Designing a nanobody against an E3 ubiquitin-protein ligase

The nanobody covers a surface of this E3 ubiquitin-protein ligase made of beta strands and their neighbouring loops, where arginines lie among polar, aliphatic and aromatic side chains. All the structures and binding outcomes described here come from computational prediction, not from experiment.

Target sequence: MANDSCCICLDDFSSTLHDVKELKCKHKFHVHCIEQALKQKSFCPMCNTPVGAPCGNQPIGGRMTWSMNNRIHLPGYDNFGAIVIRYSFSGGTQQHNHPHPGQRYSGTTRIAYLPDSHEGQEVLALLTRAFDARLIFTVGRSITSGRDNQITWNDIHHKTRTHGGAHGYGYPDPEYLKRVKEDLRAKGIY

Starting nanobody: QVQLVESGGGVVQAGGSLRLSCAASGSIDDANILAWYRQAPGNVRRLVAAIEVLTGYTNYEDSVRGRFTISRDNAENTVSLQMNSLKPEDTAIYYCNVQFDNPGDPDPIDSWGQGTQVTVSS

The two are predicted to dock like this:
């Protein structure tokens, strides 16, 4: 006979006074304990697996489009064309999950590149889901200009140049597609 | 950063045309995106039109598609916005924007002009 206990409150699950909840990762908690923990951080307290649908604070009303261009060849993917990803945002007003609620931000447009390979198409699909989950951008301070209230890249890395290597946010970078999939998985997109 | 100077704004009757021009103090051959934004009174600055330097791909706000045309002239180091069939809703300050790669940062370097007023009377 095994008595499981809640790792949050340390009380035995055999108590008949408290309901038990099992997360998709199979870890168990008292309902009250896990509901309080998830209000603070939407991850399993035992294994750090994300709980619930991912959602970021990217501005509402952005647009993501892409096209294939078979005349662009990225170093390291010379036998493939490129996927050209285009992001655009109108300006708007910051919400409560932004640094300065009620203050405005201007619109922007951004470009990123993937190889038009099988793995590049896989990453495109994951980035589309991340964009819909509002994970690609945020509102914050531009490191370059020092200006507040700017739409900036979040922590899912993009290649914004076709060339210049890994240090230049471009190609070649043989590990990039692997790393960006790891970034996406850490955000619950897999 | 390059300096940008807009010209060609003014007052025009609805249905009329204007051509905006933006002259850059330095080369824009290495830019990523050349764009026009506009800001109506009491509103935020919004994208109107953009052209990608590498591909020539153009993108337009839905309300101006078919009426406005963005173009660039590499020899003159300029970007232009031809505005046809103007409506009172097009009244705004129009800003030129040039976006450059930043080799040490995935956020780009933006250069902005001071803006030129376009007023469309009914």
């Amino acid at each position: 006979m095994a008595n499981d206990s809640c790792c949050i409150c340390l009380d035995d699950f055999s108590s008949t006074l408290h309901d038990v909840k099992e997360l998709k990762c199979k870890h168990k908690f008292h309902v009250h304990c896990i509901e309080q923990a998830l209000k603070q951080k939407s991850f399993c307290p035992m294994c750090n697996t994300p709980v619930g649908a991912p959602c970021g604070n990217q501005p509402i009303g952005g647009r993501m489009t892409w096209s294939m261009n078979n005349r662009i060849h990225l170093p390291g993917y010379d036998n493939f064309g490129a996927i050209v990803i285009r992001y655009s945002f109108s300006g708007g007003t910051q919400q409560h999950n932004h640094p300065h609620p009620g203050q405005r931000y201007s619109g922007t447009t951004r470009i990123a590149y993937l190889p038009d390979s099988h793995e590049g198409q896989e990453v495109l699909a994951l980035l589309t889901r991340a964009f819909d989950a509002r994970l690609i951008f945020t509102v914050g301070r531009s490191i370059t200009s020092g200006r507040d209230n700017q739409i900036t890249w979040n922590d899912i890395h993009h290649k914004t140049r076709t060339h210049g290597g890994a240090h230049g946010y471009g190609y070649p970078d043989p590990e990039y597609l692997k790393r960006v999939k790891e970034d996406l998985r850490a955000k619950g997109i897999y | 950063q390059v300096q940008l100077v807009e010209s060609g704004g003014g007052v025009v009757q609805a249905g009329g045309s204007l051509r905006l021009s933006c002259a850059a103090s330095g080369s824009i051959d290495d830019a990523n995106i050349l764009a026009w934004y506009r800001q109506a009174p009491g509103n935020v600055r919004r994208l109107v039109a953009a052209i990608e330097v590498l591909t020539g791909y153009t993108n337009y706000e839905d309300s101006v598609r078919g009426r406005f045309t963005i173009s660039r002239d590499n020899a003159e180091n300029t970007v232009s916005l031809q505005m046809n069939s103007l409506k009172p809703e097009d009244t705004a300050i129009y800003y030129c924007n040039v976006q450059f790669d930043n080799p040490g940062d995935p956020d780009p370097i933006d250069s902005w002009g001071q803006g030129t007023q376009v007023t469309v009377s009914s």

Residues are numbered sequentially along each chain, without an antibody numbering scheme. Replacements are always in the binder, and each variant is made from, and compared with, the best design so far.

1. In the binder's CDR3, Asp105 hydrogen-bonds to target Thr144. Asp107 forms a salt bridge with target Arg110, rests against Thr152 and hydrogen-bonds to the Trp153 backbone. Are Asp105Ser and Asp107Glu likely to harm binding? Result: No, they are predicted to help, and both are carried forward. Ser105 only grazes the target, while Glu107 hydrogen-bonds to target Ser142 and the backbone of Ile143 and Thr144. Glutamate's extra carbon may bring this loop within reach, though either replacement could account for the gain.

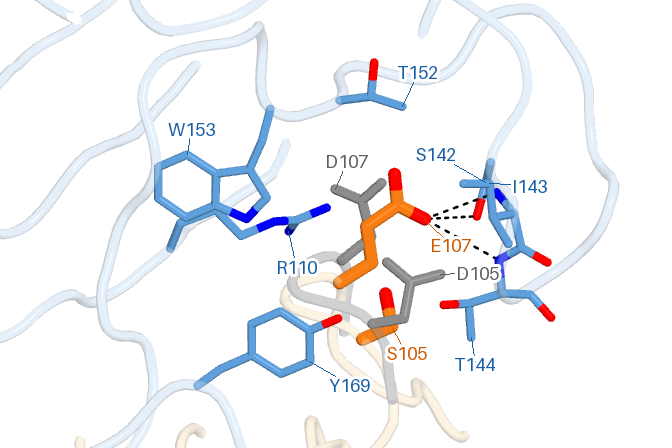
Asp105Ser and Asp107Glu near target Arg110, Ser142, Thr144 and Trp153, with old side chains in gray, new ones in orange and target residues in blue. The close-ups each come from a single predicted structure, whose polar contacts are dashed; the text follows the consensus of the predictions, so the two can differ.

2. CDR3 Pro106 lies against target Trp153 and Tyr169, with a backbone hydrogen bond to Trp153, and Pro108 rests on target Arg110. What do Pro106Trp and Pro108Asn do to binding? Result: They greatly impair predicted binding. Trp106 keeps the old contacts and adds target His157, but Asn108 hardly meets Arg110. Lost packing at 108, or a floppier loop without the two prolines, may outweigh the added contact.

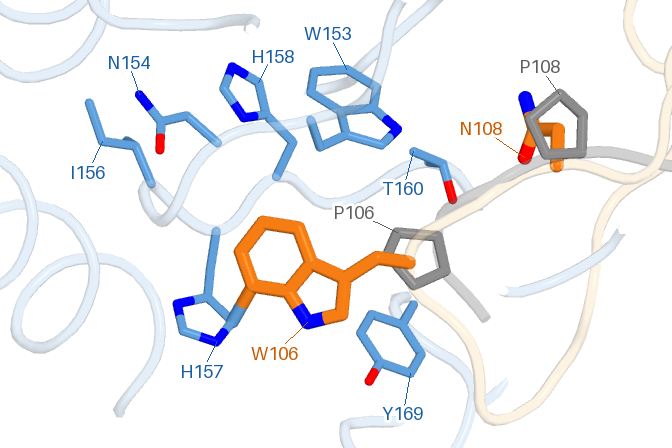
Pro106Trp and Pro108Asn near target Trp153, His157 and Tyr169.

3. Ile33 in CDR1 sits against target Thr109 and Ile111, while Asn59 in CDR2 just brushes target Arg63 and Ser88. Do Ile33Leu and Asn59Arg improve binding? Result: No, predicted binding is worse. The nanobody shifts, Leu33 leaves the strand, and Arg59 hydrogen-bonds to target Ser106. The backbone bond between binder Arg45 and target Gly107 also goes. Either leucine's different branching or arginine's bulk could have unsettled the fit.

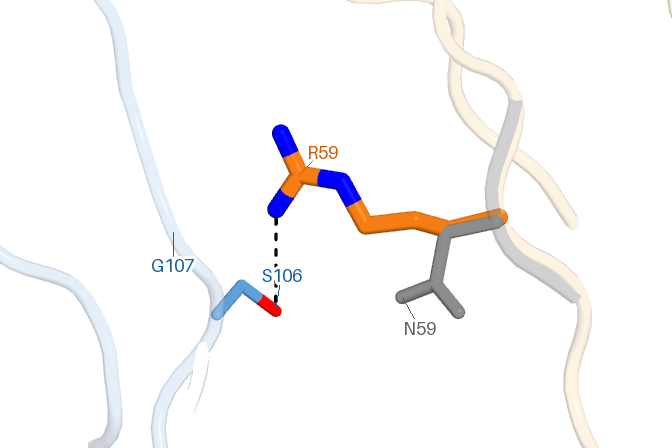
Asn59Arg near target Ser106 and Gly107, with the old binder laid onto the new pose.

4. Glu52 in CDR2 forms a salt bridge with target Arg86 and nestles against both it and Ile111. Is Glu52Met likely to be harmful? Result: Yes, it is predicted to be very harmful. The nanobody has no reliable modelled placement, so new contacts cannot be described. Methionine is similar in length but uncharged, which suggests that Arg86 needs its acidic partner.

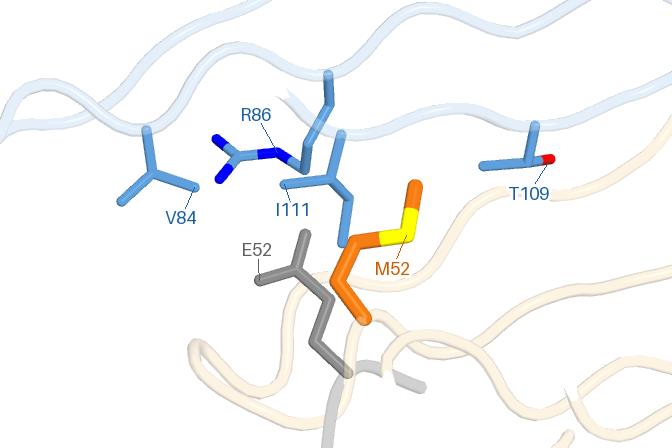
Glu52Met near target Val84, Arg86, Thr109 and Ile111.

5. In CDR3, Gly104 skims target Tyr169, and Glu107 hydrogen-bonds to the target's Ser142–Thr144 loop. How do Gly104Pro and Glu107Gln affect binding? Result: They sharply weaken computed binding. Pro104 makes a backbone hydrogen bond to Tyr169, while Gln107 moves to target Thr152 and Trp153, and binder Pro106 stops packing against Trp153. A neutral amide may hold the target loop less well than a carboxylate, or the added proline may distort CDR3.

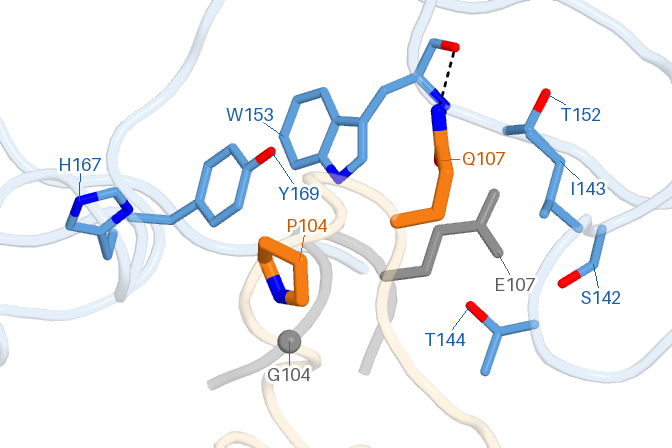
Gly104Pro and Glu107Gln near target Ser142, Thr144, Thr152, Trp153 and Tyr169.

6. Binder Glu52 pairs its charge with target Arg86 and also touches Ile111. Does Glu52Val improve binding? Result: No, it makes predicted binding far worse. Val52 retains the contact with Ile111 but loses Arg86. Two nonpolar side chains have now fared badly here as single replacements, so the salt bridge probably matters more than hydrophobic contact alone.

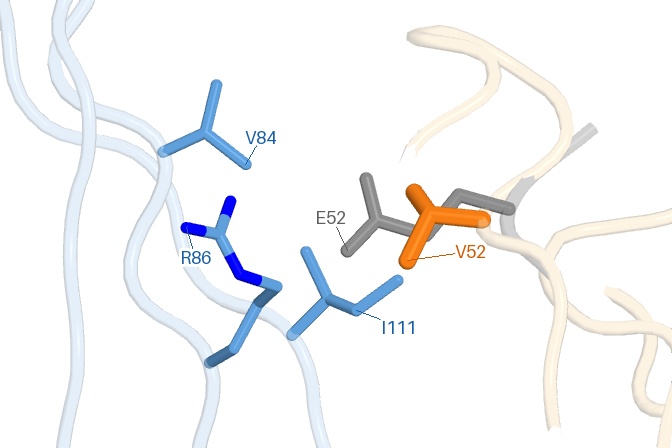
Glu52Val near target Val84, Arg86 and Ile111.

7. CDR3 Gln99 hydrogen-bonds to the backbone of target Thr109, and Pro106 lies against target Trp153 and Tyr169. Are Gln99Asn and Pro106Leu likely to harm binding? Result: Yes, a large loss is predicted. Asn99, one carbon shorter, no longer makes the bond. Leu106 meets target Trp153 and Asn154 but gives up Tyr169 and the backbone bond, and binder Asp101 loses its salt bridge with target Arg161. Insufficient reach at 99 and a poor fit at 106 are both plausible causes.

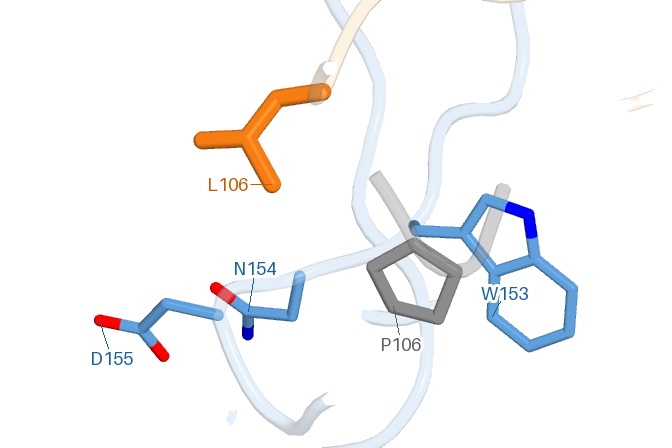
Pro106Leu near target Trp153, Asn154 and Asp155, with the old binder laid onto the new pose.

8. CDR2 Asn59 lightly touches target Arg63 and Ser88, as CDR3 Ser105 does target Thr144 and Tyr169. What do Asn59Ala and Ser105Tyr do to binding? Result: They impair modelled binding. Ala59 has no lasting partner, and Tyr105 leans on Thr144. Binder Arg45 moves its backbone bond from target Gly107 to Gly91, and binder Val44 leaves target Arg104. This framework rearrangement may be the cost, but it cannot be assigned to either replacement.

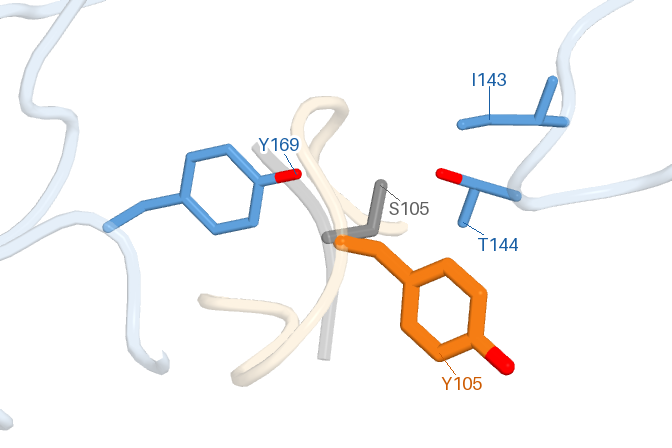
Ser105Tyr near target Ile143, Thr144 and Tyr169.

9. Tyr57 in CDR2 lies against target Arg86. Does Tyr57His improve binding? Result: No, it is predicted to be roughly neutral, and Tyr57 stays. His57 still lies against Arg86 and adds a hydrogen bond to it, so one flat ring seems able to stand in for another. Elsewhere, binder Glu107 turns from target Ser142 toward Arg110 and the Trp153 backbone.

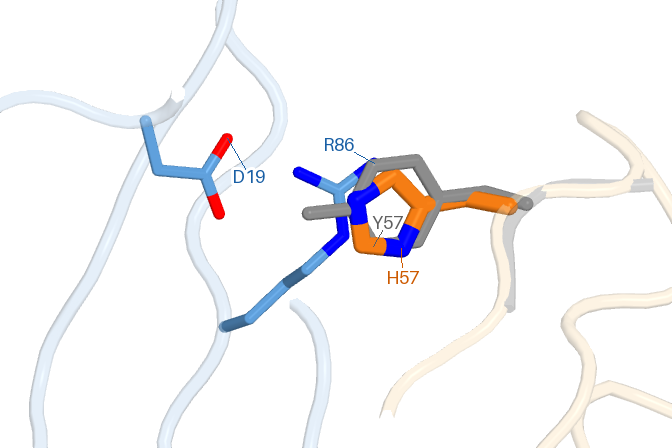
Tyr57His near target Asp19 and Arg86, with the old binder laid onto the new pose.

10. The ring of binder Tyr57 rests on target Arg86, while Ser105 grazes target Thr144 and Tyr169. Are Tyr57Asp and Ser105Ala likely to be harmful? Result: Yes, predicted binding falls steeply. Asp57 gains a salt bridge with Arg86 but loses the packing, and Ala105 stays in faint contact. Arg86 already pairs with binder Glu52, so a second acid may be worth less than a ring. The loss of serine's hydroxyl could also contribute.

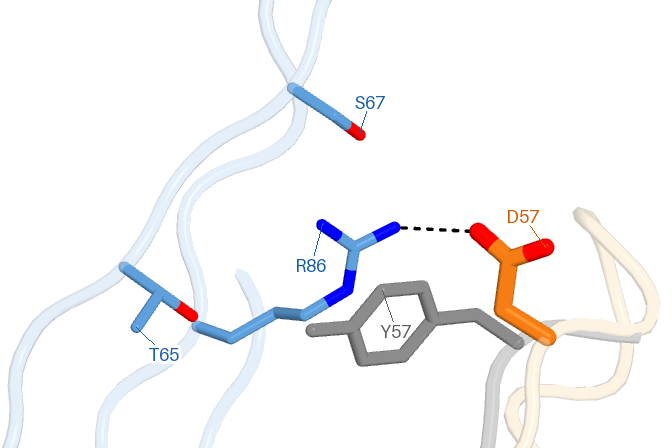
Tyr57Asp near target Thr65, Ser67 and Arg86.

11. In CDR3, Glu107 hydrogen-bonds to the target's Ser142–Thr144 loop, and Ile109 just reaches target Thr144. How do Glu107Lys and Ile109Ser affect binding? Result: They severely impair predicted binding. Lys107 finds no stable partner, Ser109 remains marginal, and binder Arg45 loses its backbone bond to target Gly107. Lysine cannot accept hydrogen bonds as glutamate does, and it brings positive charge near target Arg110. That is a likely explanation, although Ile109Ser may share the blame.

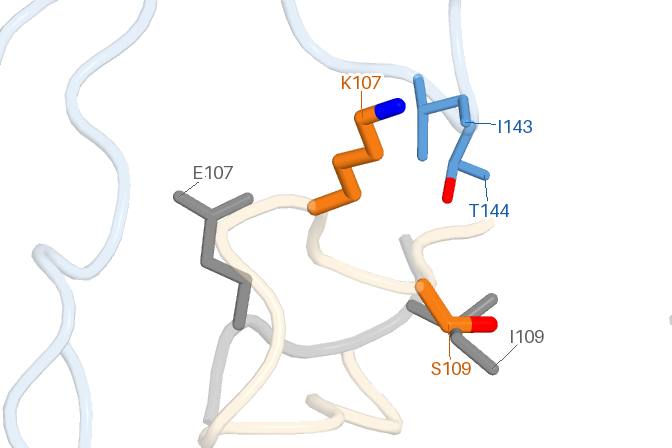
Glu107Lys and Ile109Ser near target Ile143 and Thr144, with the old binder laid onto the new pose.

12. CDR3 Asp101 lies against target Arg161 and forms a salt bridge with it, while Gly104 skims target Tyr169. Do Asp101Gly and Gly104Asp improve binding? Result: Yes, predicted binding improves, and both are carried forward. The salt bridge disappears, and neither new residue does more than brush the target, so their own contacts do not explain the gain. Moving the glycine may let CDR3 settle differently. Binder Glu107 now packs against target Ile143, and farther away binder Asn32 meets target Ile111 and binder Val44 meets target Ser106.

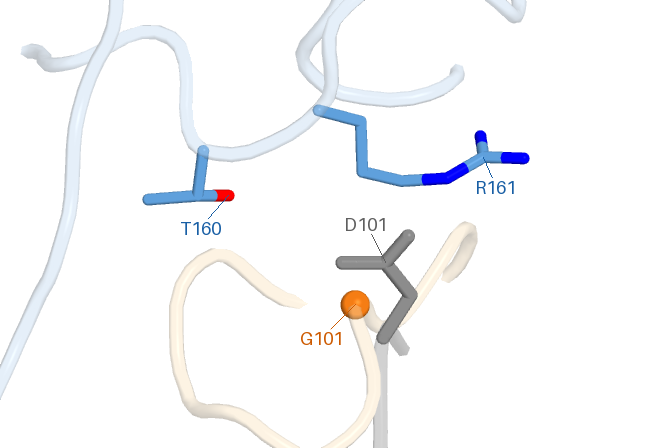
Asp101Gly near target Thr160 and Arg161.

13. In the best design so far, binder Ser105 hydrogen-bonds to target Thr144, and Asn59 remains at the fringe of target Arg63 and Ser88. Are Asn59Ser and Ser105Met likely to harm binding? Result: Yes, they are predicted to be harmful. Ser59 makes no consistent contact, and Met105 trades the hydrogen bond for packing on target Ile143. Binder Glu107 stops packing against Ile143 and Thr144, and binder Pro106 against target Trp153. Methionine may crowd its neighbours, though every variant replacing Asn59 has also lost ground.

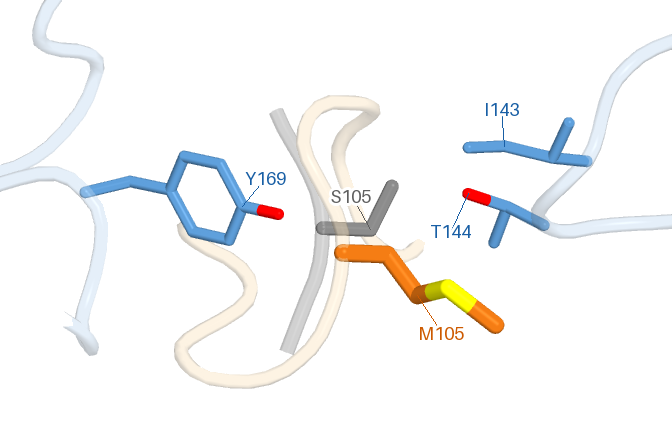
Ser105Met near target Ile143, Thr144 and Tyr169.

14. Binder Tyr57 rests against target Arg86. What does Tyr57Phe do to binding? Result: It leaves predicted binding essentially unchanged, and Tyr57 is kept. Phe57 lies against Arg86 just as tyrosine does. Together with the histidine variant, this suggests that a ring suffices and the hydroxyl adds little.

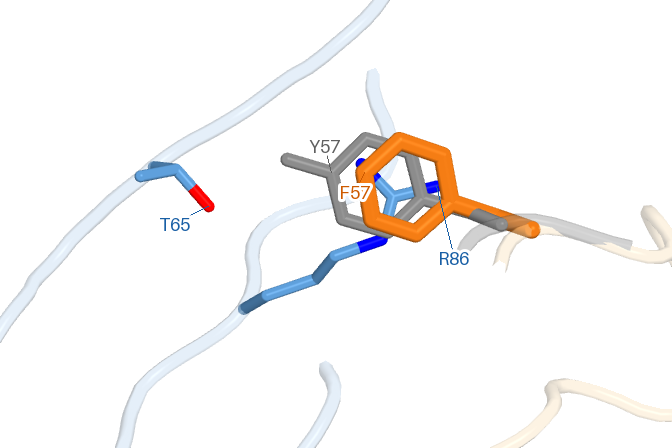
Tyr57Phe near target Thr65 and Arg86.

15. Binder Ser105 hydrogen-bonds to target Thr144, and Glu107 both packs against and hydrogen-bonds to target Ser142, Ile143 and Thr144. Do Ser105Asp and Glu107Asp, which restore the starting residues, improve binding? Result: No, computed binding is much worse. Asp105 keeps the Thr144 bond and touches Ile143, but Asp107 makes only glancing contacts. This agrees with the first variant and suggests that length matters at 107, although the two positions again change together.

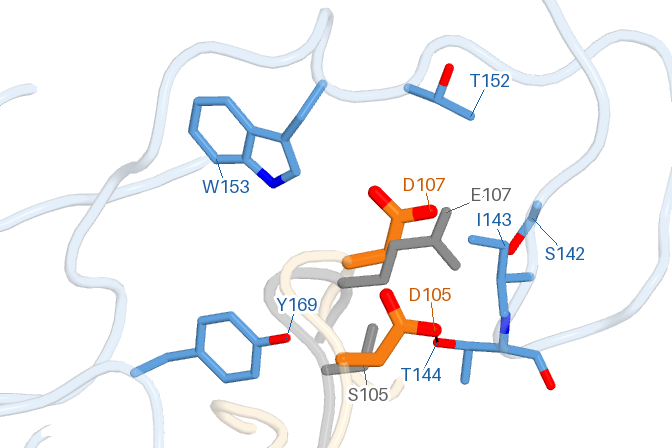
Ser105Asp and Glu107Asp near target Ser142, Ile143, Thr144 and Trp153.

16. CDR2 Thr55 lies at the edge of target Asn69, Ile72, Val84 and Arg86, while CDR3 Glu107 holds the target's Ser142–Thr144 loop. Are Thr55Trp and Glu107Ile likely to be harmful? Result: Yes, the predicted harm is large, and no trustworthy bound arrangement emerges. Isoleucine cannot make glutamate's side-chain hydrogen bonds, and tryptophan may be too large at 55, but there are no dependable contacts to test either idea.

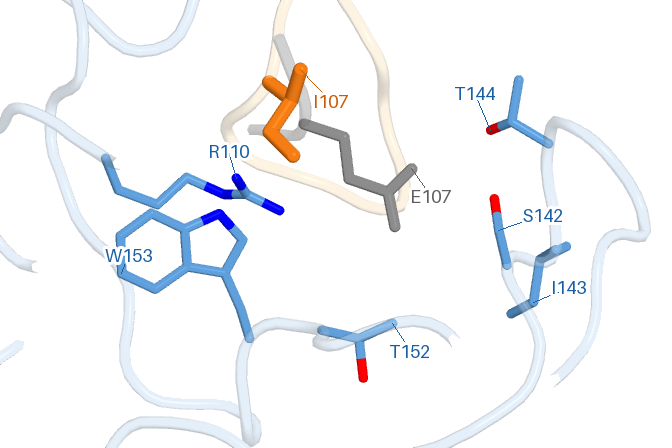
Glu107Ile near target Arg110, Ser142, Thr144 and Trp153.

17. Binder Pro106 touches target Trp153 and Tyr169 and makes a backbone hydrogen bond to Trp153. What does Pro106Met do to binding? Result: It enhances predicted binding and is carried forward. Met106 preserves all these contacts and extends to target His157 and His158. A long, flexible, unbranched side chain probably suits this cluster of rings. Neither tryptophan nor leucine packed against His158, though each came with a second replacement that clouds the comparison.

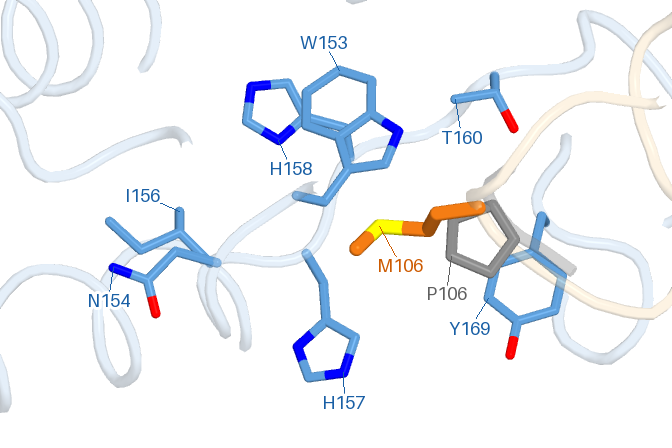
Pro106Met near target Trp153, His157, His158 and Tyr169.

18. CDR3 Pro103 skirts target Arg161 and His167–Tyr169, while Met106 lies among target Trp153, His157, His158 and Tyr169. Do Pro103Ser and Met106Ser improve binding? Result: No, they make predicted binding far worse. Ser103 gains a backbone hydrogen bond to Tyr169, and Ser106 keeps only a backbone bond with Trp153. Serine is probably too small to fill the space among the rings, and removing Pro103 may also loosen the loop.

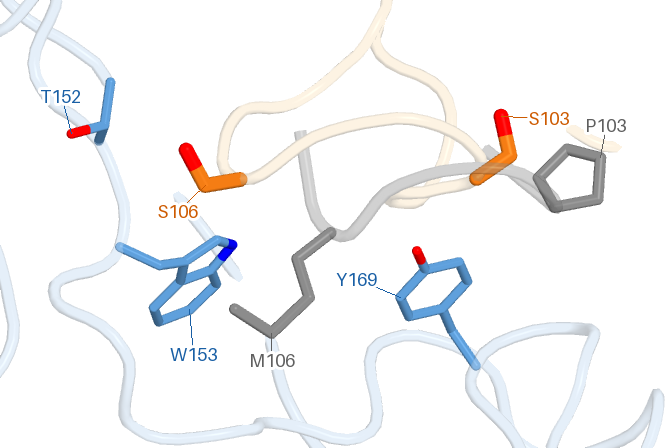
Pro103Ser and Met106Ser near target Thr152, Trp153 and Tyr169, with the old binder laid onto the new pose.

The best design overall is variant 17, which carries Asp101Gly, Gly104Asp, Asp105Ser, Pro106Met and Asp107Glu, all in CDR3. It is predicted to bind far better than the starting nanobody, with a confidently modelled interface.

Final nanobody: QVQLVESGGGVVQAGGSLRLSCAASGSIDDANILAWYRQAPGNVRRLVAAIEVLTGYTNYEDSVRGRFTISRDNAENTVSLQMNSLKPEDTAIYYCNVQFGNPDSMEPIDSWGQGTQVTVSS

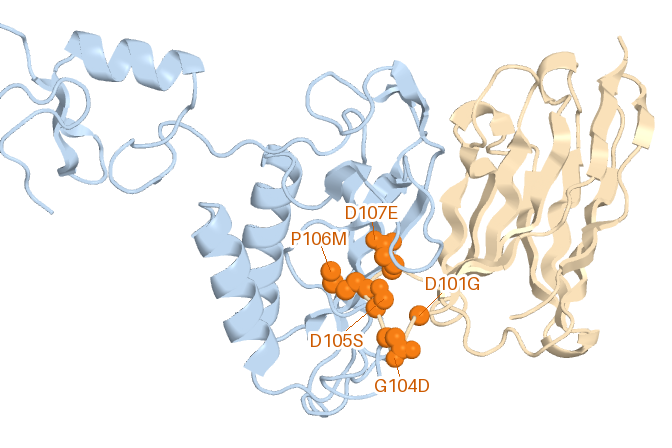
The whole final complex, with the target in pale blue, the binder in pale orange and the side chains that differ from the start as orange spheres.

The predictions favor a binder that meets target Arg86 with both an acid and a ring: glutamate at 52, and tyrosine, phenylalanine or histidine at 57. They also favor methionine at 106, among target Trp153, His157, His158 and Tyr169. These preferences have the clearest support, since they come from single replacements.

Paired replacements point to glutamate at 107 and a small serine at 105. The partners of Glu107 vary between models. In the final design it forms a salt bridge with target Arg110, packs against Thr144 and Thr152, and hydrogen-bonds to the Trp153 backbone. Glycine at 101 with aspartate at 104 is favored as a pair, even at the price of the salt bridge to target Arg161.

Other contacts appear worth preserving, though none is tested alone. Binder Ile33 lies on target Thr109 and Ile111, binder Gln99 reaches the Thr109 backbone, binder Pro108 rests on target Arg110, and the backbone of framework Arg45 bonds to target Gly107. The predictions argue against nonpolar residues at 52 and, less directly, against a shorter, neutral or positive side chain at 107, bulk at 105, a tiny residue at 106, or exchanging the ring at 57 for another acid.